Scientist: The target is S-adenosylmethionine decarboxylase proenzyme from Bacillota.

Its sequence is: MEYSTFGRHVAVDTWGVQFDLLNDAEFLKKEMIEAAEACGATVLSVQAKQFSPQGATVLVLLSESHLSIHTYPERGFAALDCYTCGETVDPQIAIDYLVSVLKPEKTYAKKLVRGLGELQVVEPEMKLVEAAK

The starting minibinder is: DIFEKAKKAFLKIFENFDEILDGKFIKDGKVILEDDDIPFEVLKIMKSPKVASVQVTKKVDGLLIIGTVYELVNIKGEKFIFGYLEVIKLPKQ

In silico complex, binder last:
Amino acid sequence: MEYSTFGRHVAVDTWGVQFDLLNDAEFLKKEMIEAAEACGATVLSVQAKQFSPQGATVLVLLSESHLSIHTYPERGFAALDCYTCGETVDPQIAIDYLVSVLKPEKTYAKKLVRGLGELQVVEPEMKLVEAAK
Amino acid sequence: DIFEKAKKAFLKIFENFDEILDGKFIKDGKVILEDDDIPFEVLKIMKSPKVASVQVTKKVDGLLIIGTVYELVNIKGEKFIFGYLEVIKLPKQ
Repeated sequence: MEYSTFGRHVAVDTWGVQFDLLNDAEFLKKEMIEAAEACGATVLSVQAKQFSPQGATVLVLLSESHLSIHTYPERGFAALDCYTCGETVDPQIAIDYLVSVLKPEKTYAKKLVRGLGELQVVEPEMKLVEAAK
Repeated sequence: DIFEKAKKAFLKIFENFDEILDGKFIKDGKVILEDDDIPFEVLKIMKSPKVASVQVTKKVDGLLIIGTVYELVNIKGEKFIFGYLEVIKLPKQ
């Protein structure tokens, strides 16, 4: 690709997630690392914070940019975002992994293409999801 | 029409494969989708215990088409198949 600044950025709000999943910084840290690896990204470092009385933030620094989660267990809510540079690491895969683990009742997502001029909000021409088997 | 061919190919892959091997989609030990009529370049093939994916791309008329088909296995061992076909506008030059 001739555009070295190209990147994709997915932001997702998840609702209806179980309290215990969202209030466990160590579980989230483990799953965030797994999600980053699932999309082919390289994990450089991770910061995780367990808040009192509840809530967690996990920030994953990637060679390709970042993956983050901020949780509100009392509301069943988490905000996720994944930004990756280049054509080959797709942040949607990392997000889909985390959604498959968190099992939210509802999600709201937007995807941005960056680094080609004006920011583009991208909607897929085709999007397919089904359980295997 | 390149878009329709891409959509058809992704639908065939999405509904049928049970593994990805050497950049090919396999069903019951046989290659199921080797579509000679889709002039896409393979961008990336990835295999891990959690994800098997193929990404393809094509530039046409100032557009970048990116297609991704992948199978994901979560920590509970549940499998999901995802397919995305996206169109991105490229800057002129």

Every structure and outcome here is a computed prediction, untested by experiment.

Binder Q55, on strand 2, only grazes target R8, E87, T88 and D90. Does Q55N improve affinity?

Colleague: No, predicted affinity drops, so the starting design remains the running best. The mutant has no reliable bound arrangement from which to read contacts. Asparagine keeps the amide but is one carbon shorter, so reach may matter here.

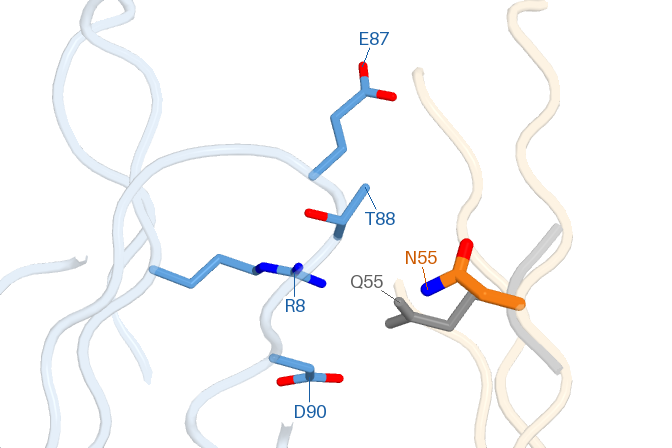
Q55N near target R8, E87, T88 and D90, with the old side chain gray, the new one orange and target residues blue. In every panel, a dashed line is a polar contact in that particular model; the text follows the consensus of the predictions, so the two can differ.

Scientist: Binder K76 sits in a loop without any lasting target contact. Would K76D count as an affinity-maturing swap?

Colleague: Yes, it is predicted to mature affinity, and it joins the running best. D76 forms a salt bridge with target K103, and binder Y84 gains packing against target P124. Replacing a positive charge with a negative one near that lysine probably explains the gain.

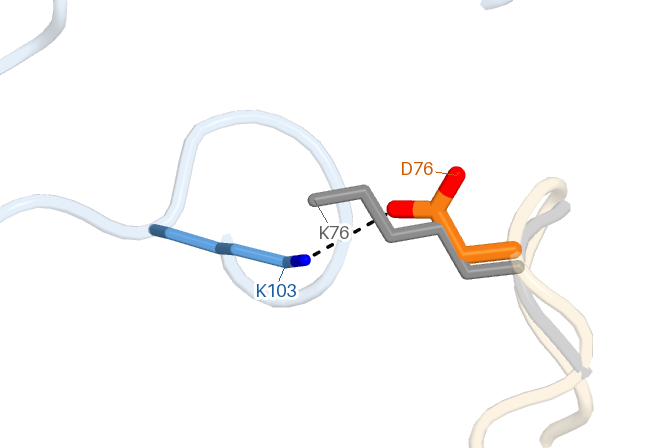
K76D beside target K103.

Scientist: Binder loop residue L90 rests against target Y3. How does the L90K mutant bind compared with the running best?

Colleague: About equally in the prediction, so L90 stays. The lysine only brushes Y3, and binder K50 loses its salt bridge to target E34. Close packing at position 90 seems dispensable.

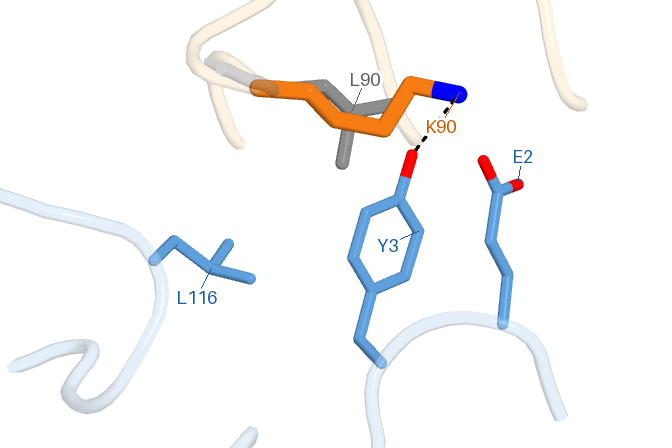
L90K with target E2, Y3 and L116.

Scientist: On binder helix 1, F3 lies against target E125. Would F3I hurt how the binder sticks?

Colleague: No, it should help a great deal, and it is carried forward alongside K76D. I3 still touches E125. Elsewhere, binder Q55 gains a hydrogen bond to the backbone of target T88, while binder L90 loses contact with target Y3. The smaller side chain may let the helix settle better, but the contacts don't clearly explain so large a gain.

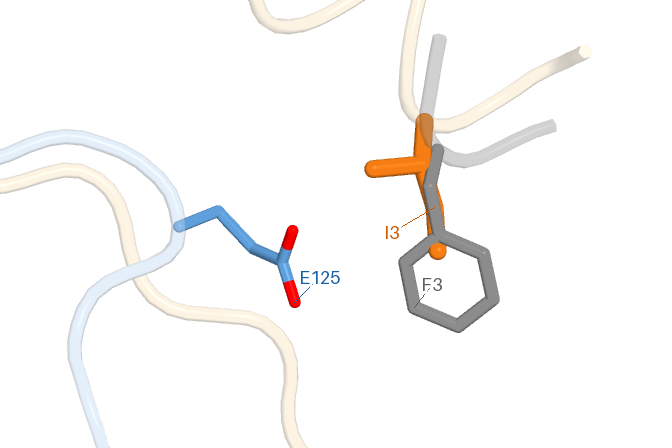
F3I beside target E125.

Scientist: Binder P91, in a loop, leans on target L116. Does P91I raise binding?

Colleague: It doesn't; predicted binding falls sharply, and P91 stays. No dependable complex emerges for this mutant. Isoleucine is hydrophobic but lacks the ring that restricts proline's backbone, so I suspect proline holds this end of the binder in a shape that suits the target.

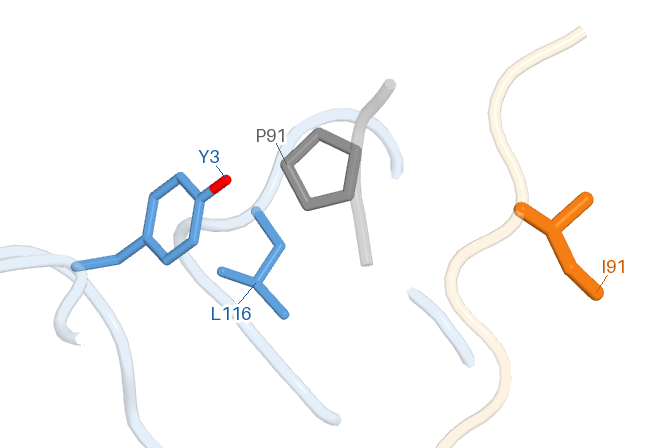
P91I overlaid on the earlier design's pose, with target Y3 and L116.

Scientist: E78, on binder strand 4, makes a salt bridge with target K103. Can you tell me whether E78I improves affinity?

Colleague: It doesn't. Computed affinity drops steeply, so E78 is kept. The mutant's placement on the target is uncertain, but isoleucine cannot form a salt bridge, and losing that charge pair is the likely cost.

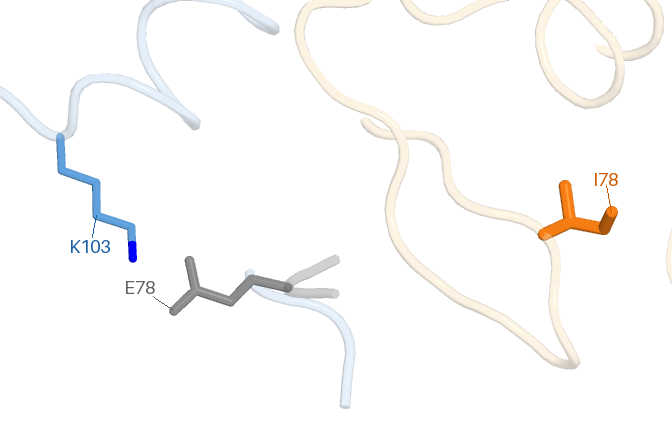
E78I overlaid on the earlier design's pose, with target K103.

Scientist: On the same strand, I81 makes a backbone hydrogen bond with target E130 and touches target A132. Would I81K mature affinity?

Colleague: Yes, modelled affinity rises, and the running best now carries I81K too. K81 keeps the backbone bond and lies against E130 instead of A132. Binder E71 and L90 pick up target A132 and Y3 respectively, while binder M46 leaves target G40. Lysine plausibly suits the acidic E130, although no salt bridge appears.

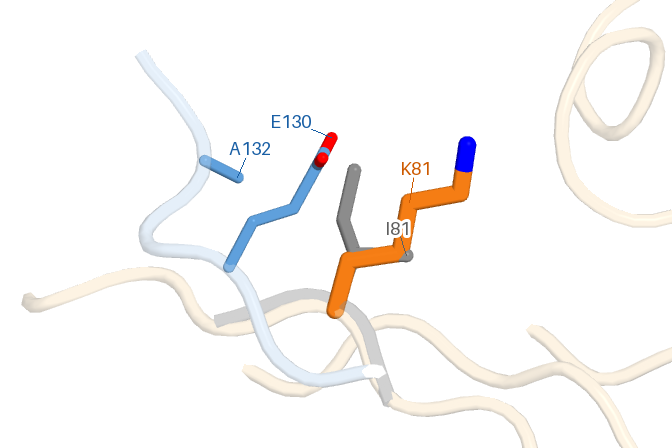
I81K with target E130 and A132.

Scientist: Binder K79, also on strand 4, packs against target A132 and shares a backbone hydrogen bond with it. Describe how K79M binds compared with the running best.

Colleague: It is expected to bind much the same, so K79 remains. Methionine preserves both contacts, though the neighbouring contact changes at binder M46, E71 and L90 are reversed. Either long side chain can support the backbone pairing, which suggests the charge matters little.

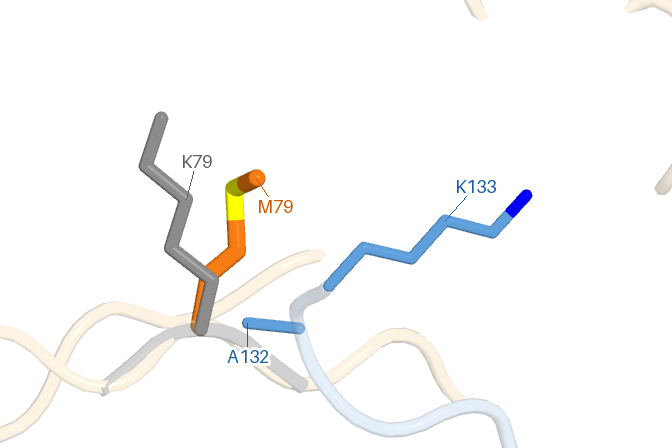
K79M with target A132 and K133.

Scientist: L43, on binder strand 1, sits against target E87 and T88. Would L43E hurt binding?

Colleague: No, it likely has no real effect, and it isn't adopted. E43 still touches T88 but puts a negative charge near E87. Binder Q55 shifts its hydrogen bond from the backbone of T88 to that of E87. Perhaps solvent exposure softens the repulsion.

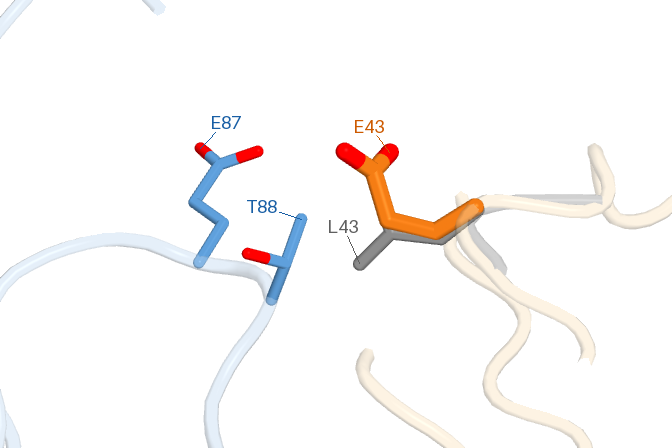
L43E beside target E87 and T88.

Scientist: Binder G83, in strand 4, pairs its backbone with that of target L128. Say whether G83N raises binding.

Colleague: It doesn't; it lowers predicted binding, so glycine stays. N83 keeps the pairing and adds both packing against L128 and a hydrogen bond to its backbone. Binder K7 also reaches target E125. These added contacts don't account for the loss, though fitting a side chain here might strain the paired strands.

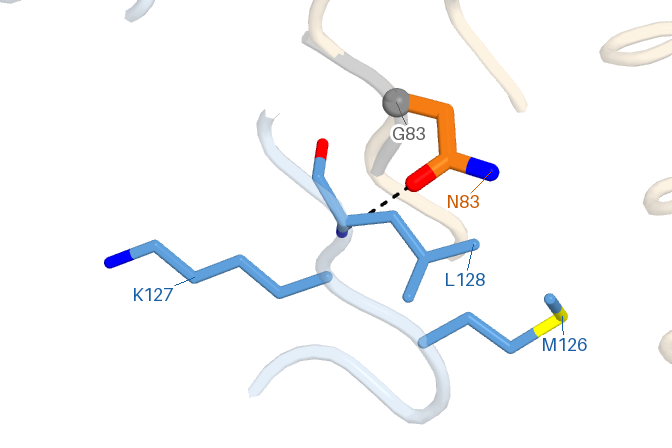
G83N with target M126, K127 and L128.

Scientist: Back at binder L43, which contacts target E87 and T88, does L43K improve affinity?

Colleague: No, predicted affinity is steady, and the running best stands. K43 forms a salt bridge with E87 but gives up T88. Among other shifts, binder K44 gains a hydrogen bond to the T88 backbone, and binder T68 loses one to target D90. Since neither charge changes the outcome, electrostatics at position 43 probably counts for little.

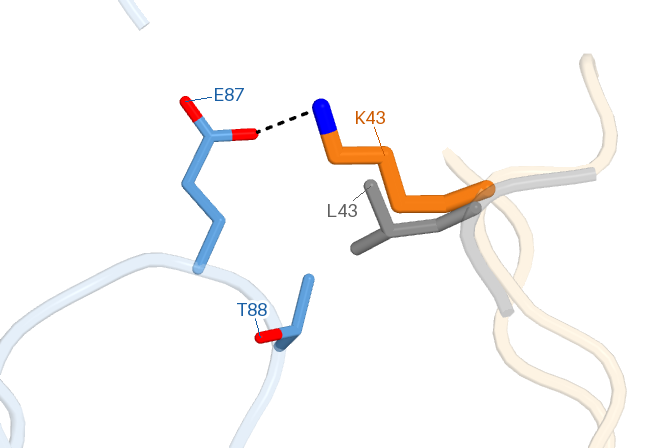
L43K beside target E87 and T88.

Scientist: F82, on binder strand 4, nestles against target D96 and V129. Is F82I an affinity-maturing swap?

Colleague: No, computed affinity stays flat, so F82 is retained. Isoleucine only skims target D96 and L128, and binder L72 loses target Y97. However, binder F10 and L11 now meet L128, and binder M46 regains target G40, which may compensate for the missing ring.

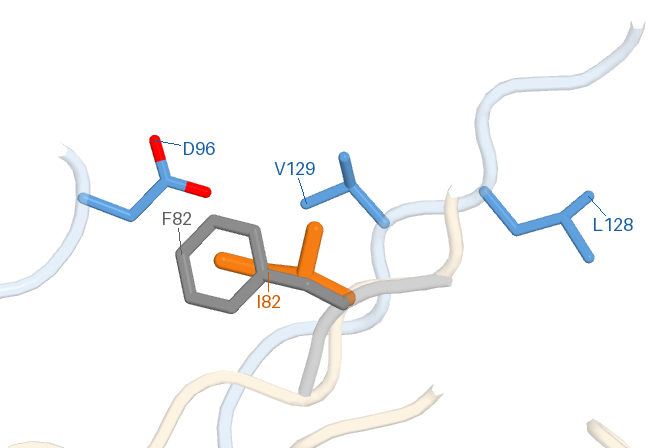
F82I with target D96, L128 and V129.

Scientist: L64, on binder strand 3, touches target F6. How does L64F compare with the running best?

Colleague: It should bind about as tightly, and L64 stays. The ring contacts both F6 and target E87. Binder K59 gains a salt bridge to E87 and binder M46 meets target G40, while binder E71 loses target A132. Leucine apparently supplies enough hydrophobic surface already.

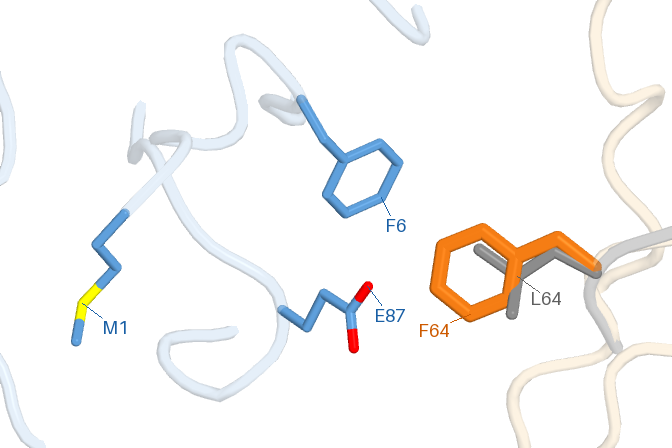
L64F with target M1, F6 and E87.

Scientist: Binder K44, on strand 1, rests on target T88. Would K44L weaken the binder's hold?

Colleague: No, little effect is predicted, and the swap is left out. Leucine touches T88 too. Binder N74 gains contacts with target Y97 and S100, while binder T68 loses its bond to target D90. The contact at position 44 probably relies on hydrocarbon, which both side chains offer.

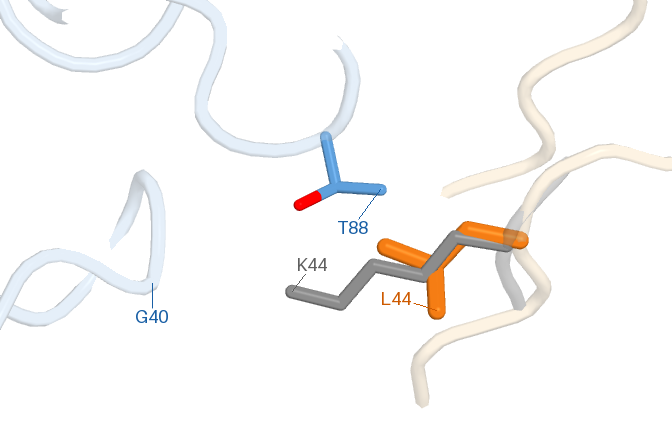
K44L with target G40 and T88.

Scientist: Does L43F raise binding, with an aromatic ring where the binder's leucine meets target E87 and T88?

Colleague: It doesn't; modelled binding is flat, so leucine remains. F43 touches the same residues. Hydrogen bonds to the target are traded elsewhere, with gains at binder K44 and N74 and losses at Q55 and T68. The extra bulk seems to find nothing more to grip.

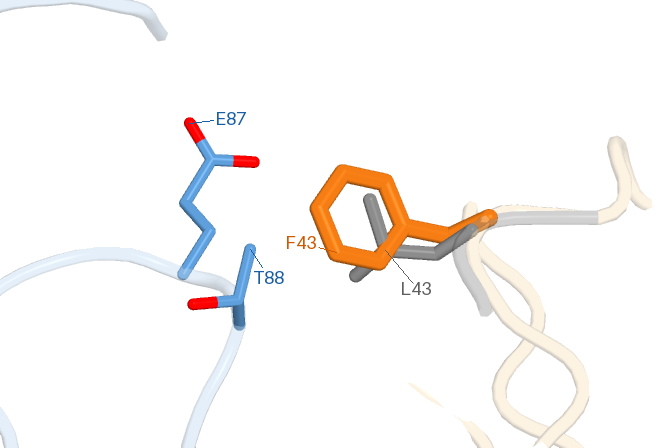
L43F beside target E87 and T88.

Scientist: And does L43H, at that same spot against target E87 and T88, improve affinity?

Colleague: No, expected affinity holds steady, and the running best is unchanged. Histidine keeps only the E87 contact, and binder T68 again loses its bond to target D90. With glutamate, lysine, phenylalanine and histidine all comparable to leucine, this position looks permissive.

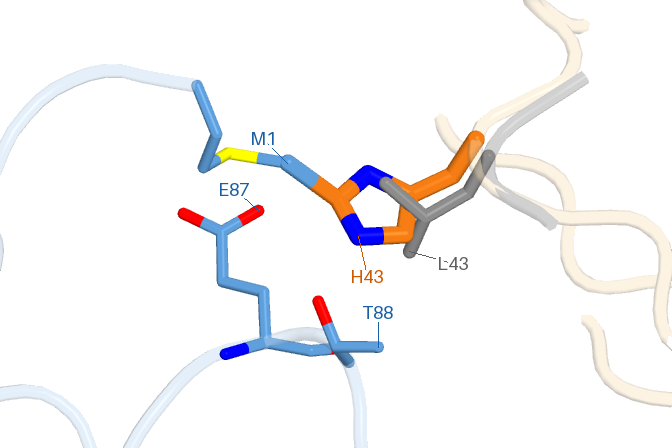
L43H with target M1, E87 and T88.

Scientist: E71, on binder strand 3, lies against target A132. Would E71L be considered affinity-maturing?

Colleague: No, affinity stays level in the prediction, so E71 is kept. Leucine scarcely reaches A132, and the bond from binder T68 to target D90 disappears. A small alanine near the target's end probably offers little surface for leucine to bury.

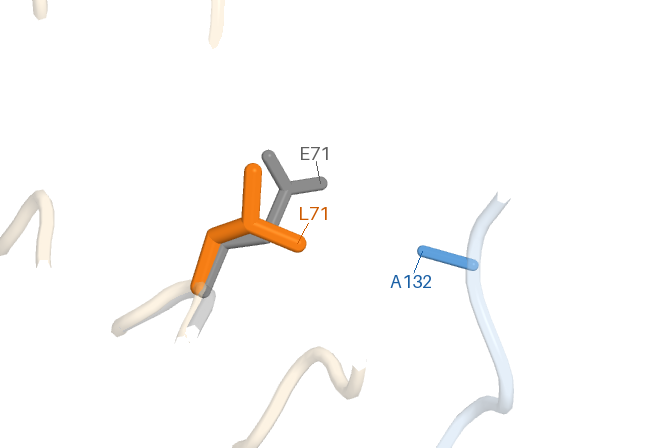
E71L beside target A132.

Scientist: Which design comes out best overall?

Colleague: The one carrying F3I, K76D and I81K, which is predicted to bind far better than the start and has a confidently modelled interface.

Its sequence is: DIIEKAKKAFLKIFENFDEILDGKFIKDGKVILEDDDIPFEVLKIMKSPKVASVQVTKKVDGLLIIGTVYELVNIDGEKFKFGYLEVIKLPKQ

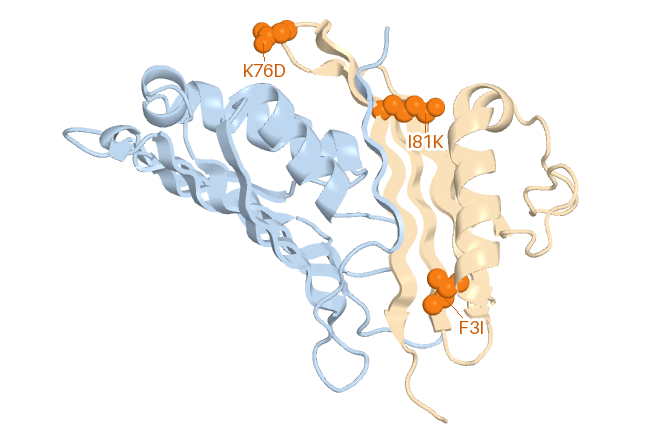
The whole final complex, with the target pale blue, the binder pale orange and side chains that differ from the start as orange spheres.

Scientist: What does this target want from a binder?

Colleague: The predictions favor a binder strand, here residues 79 to 85, that pairs backbone to backbone with the target's stretch from E125 to A132. Around it, binder Y70 and Y84 hydrogen-bond to target D96, binder E86 pairs with target K111, and hydrophobic binder residues cover target F6, M126 and L128, although most of those positions were never varied.

The swaps point to acidic side chains at binder positions 76 and 78 facing target K103, lysine at 81 beside target E130, and isoleucine over phenylalanine at 3. Binder positions 43, 44, 64, 71, 79, 82 and 90 tolerate the replacements tried without benefiting. For predicted affinity, avoid shortening binder Q55 to asparagine, putting asparagine in place of G83 and, above all, trading the charge of E78 or the ring of P91 for isoleucine.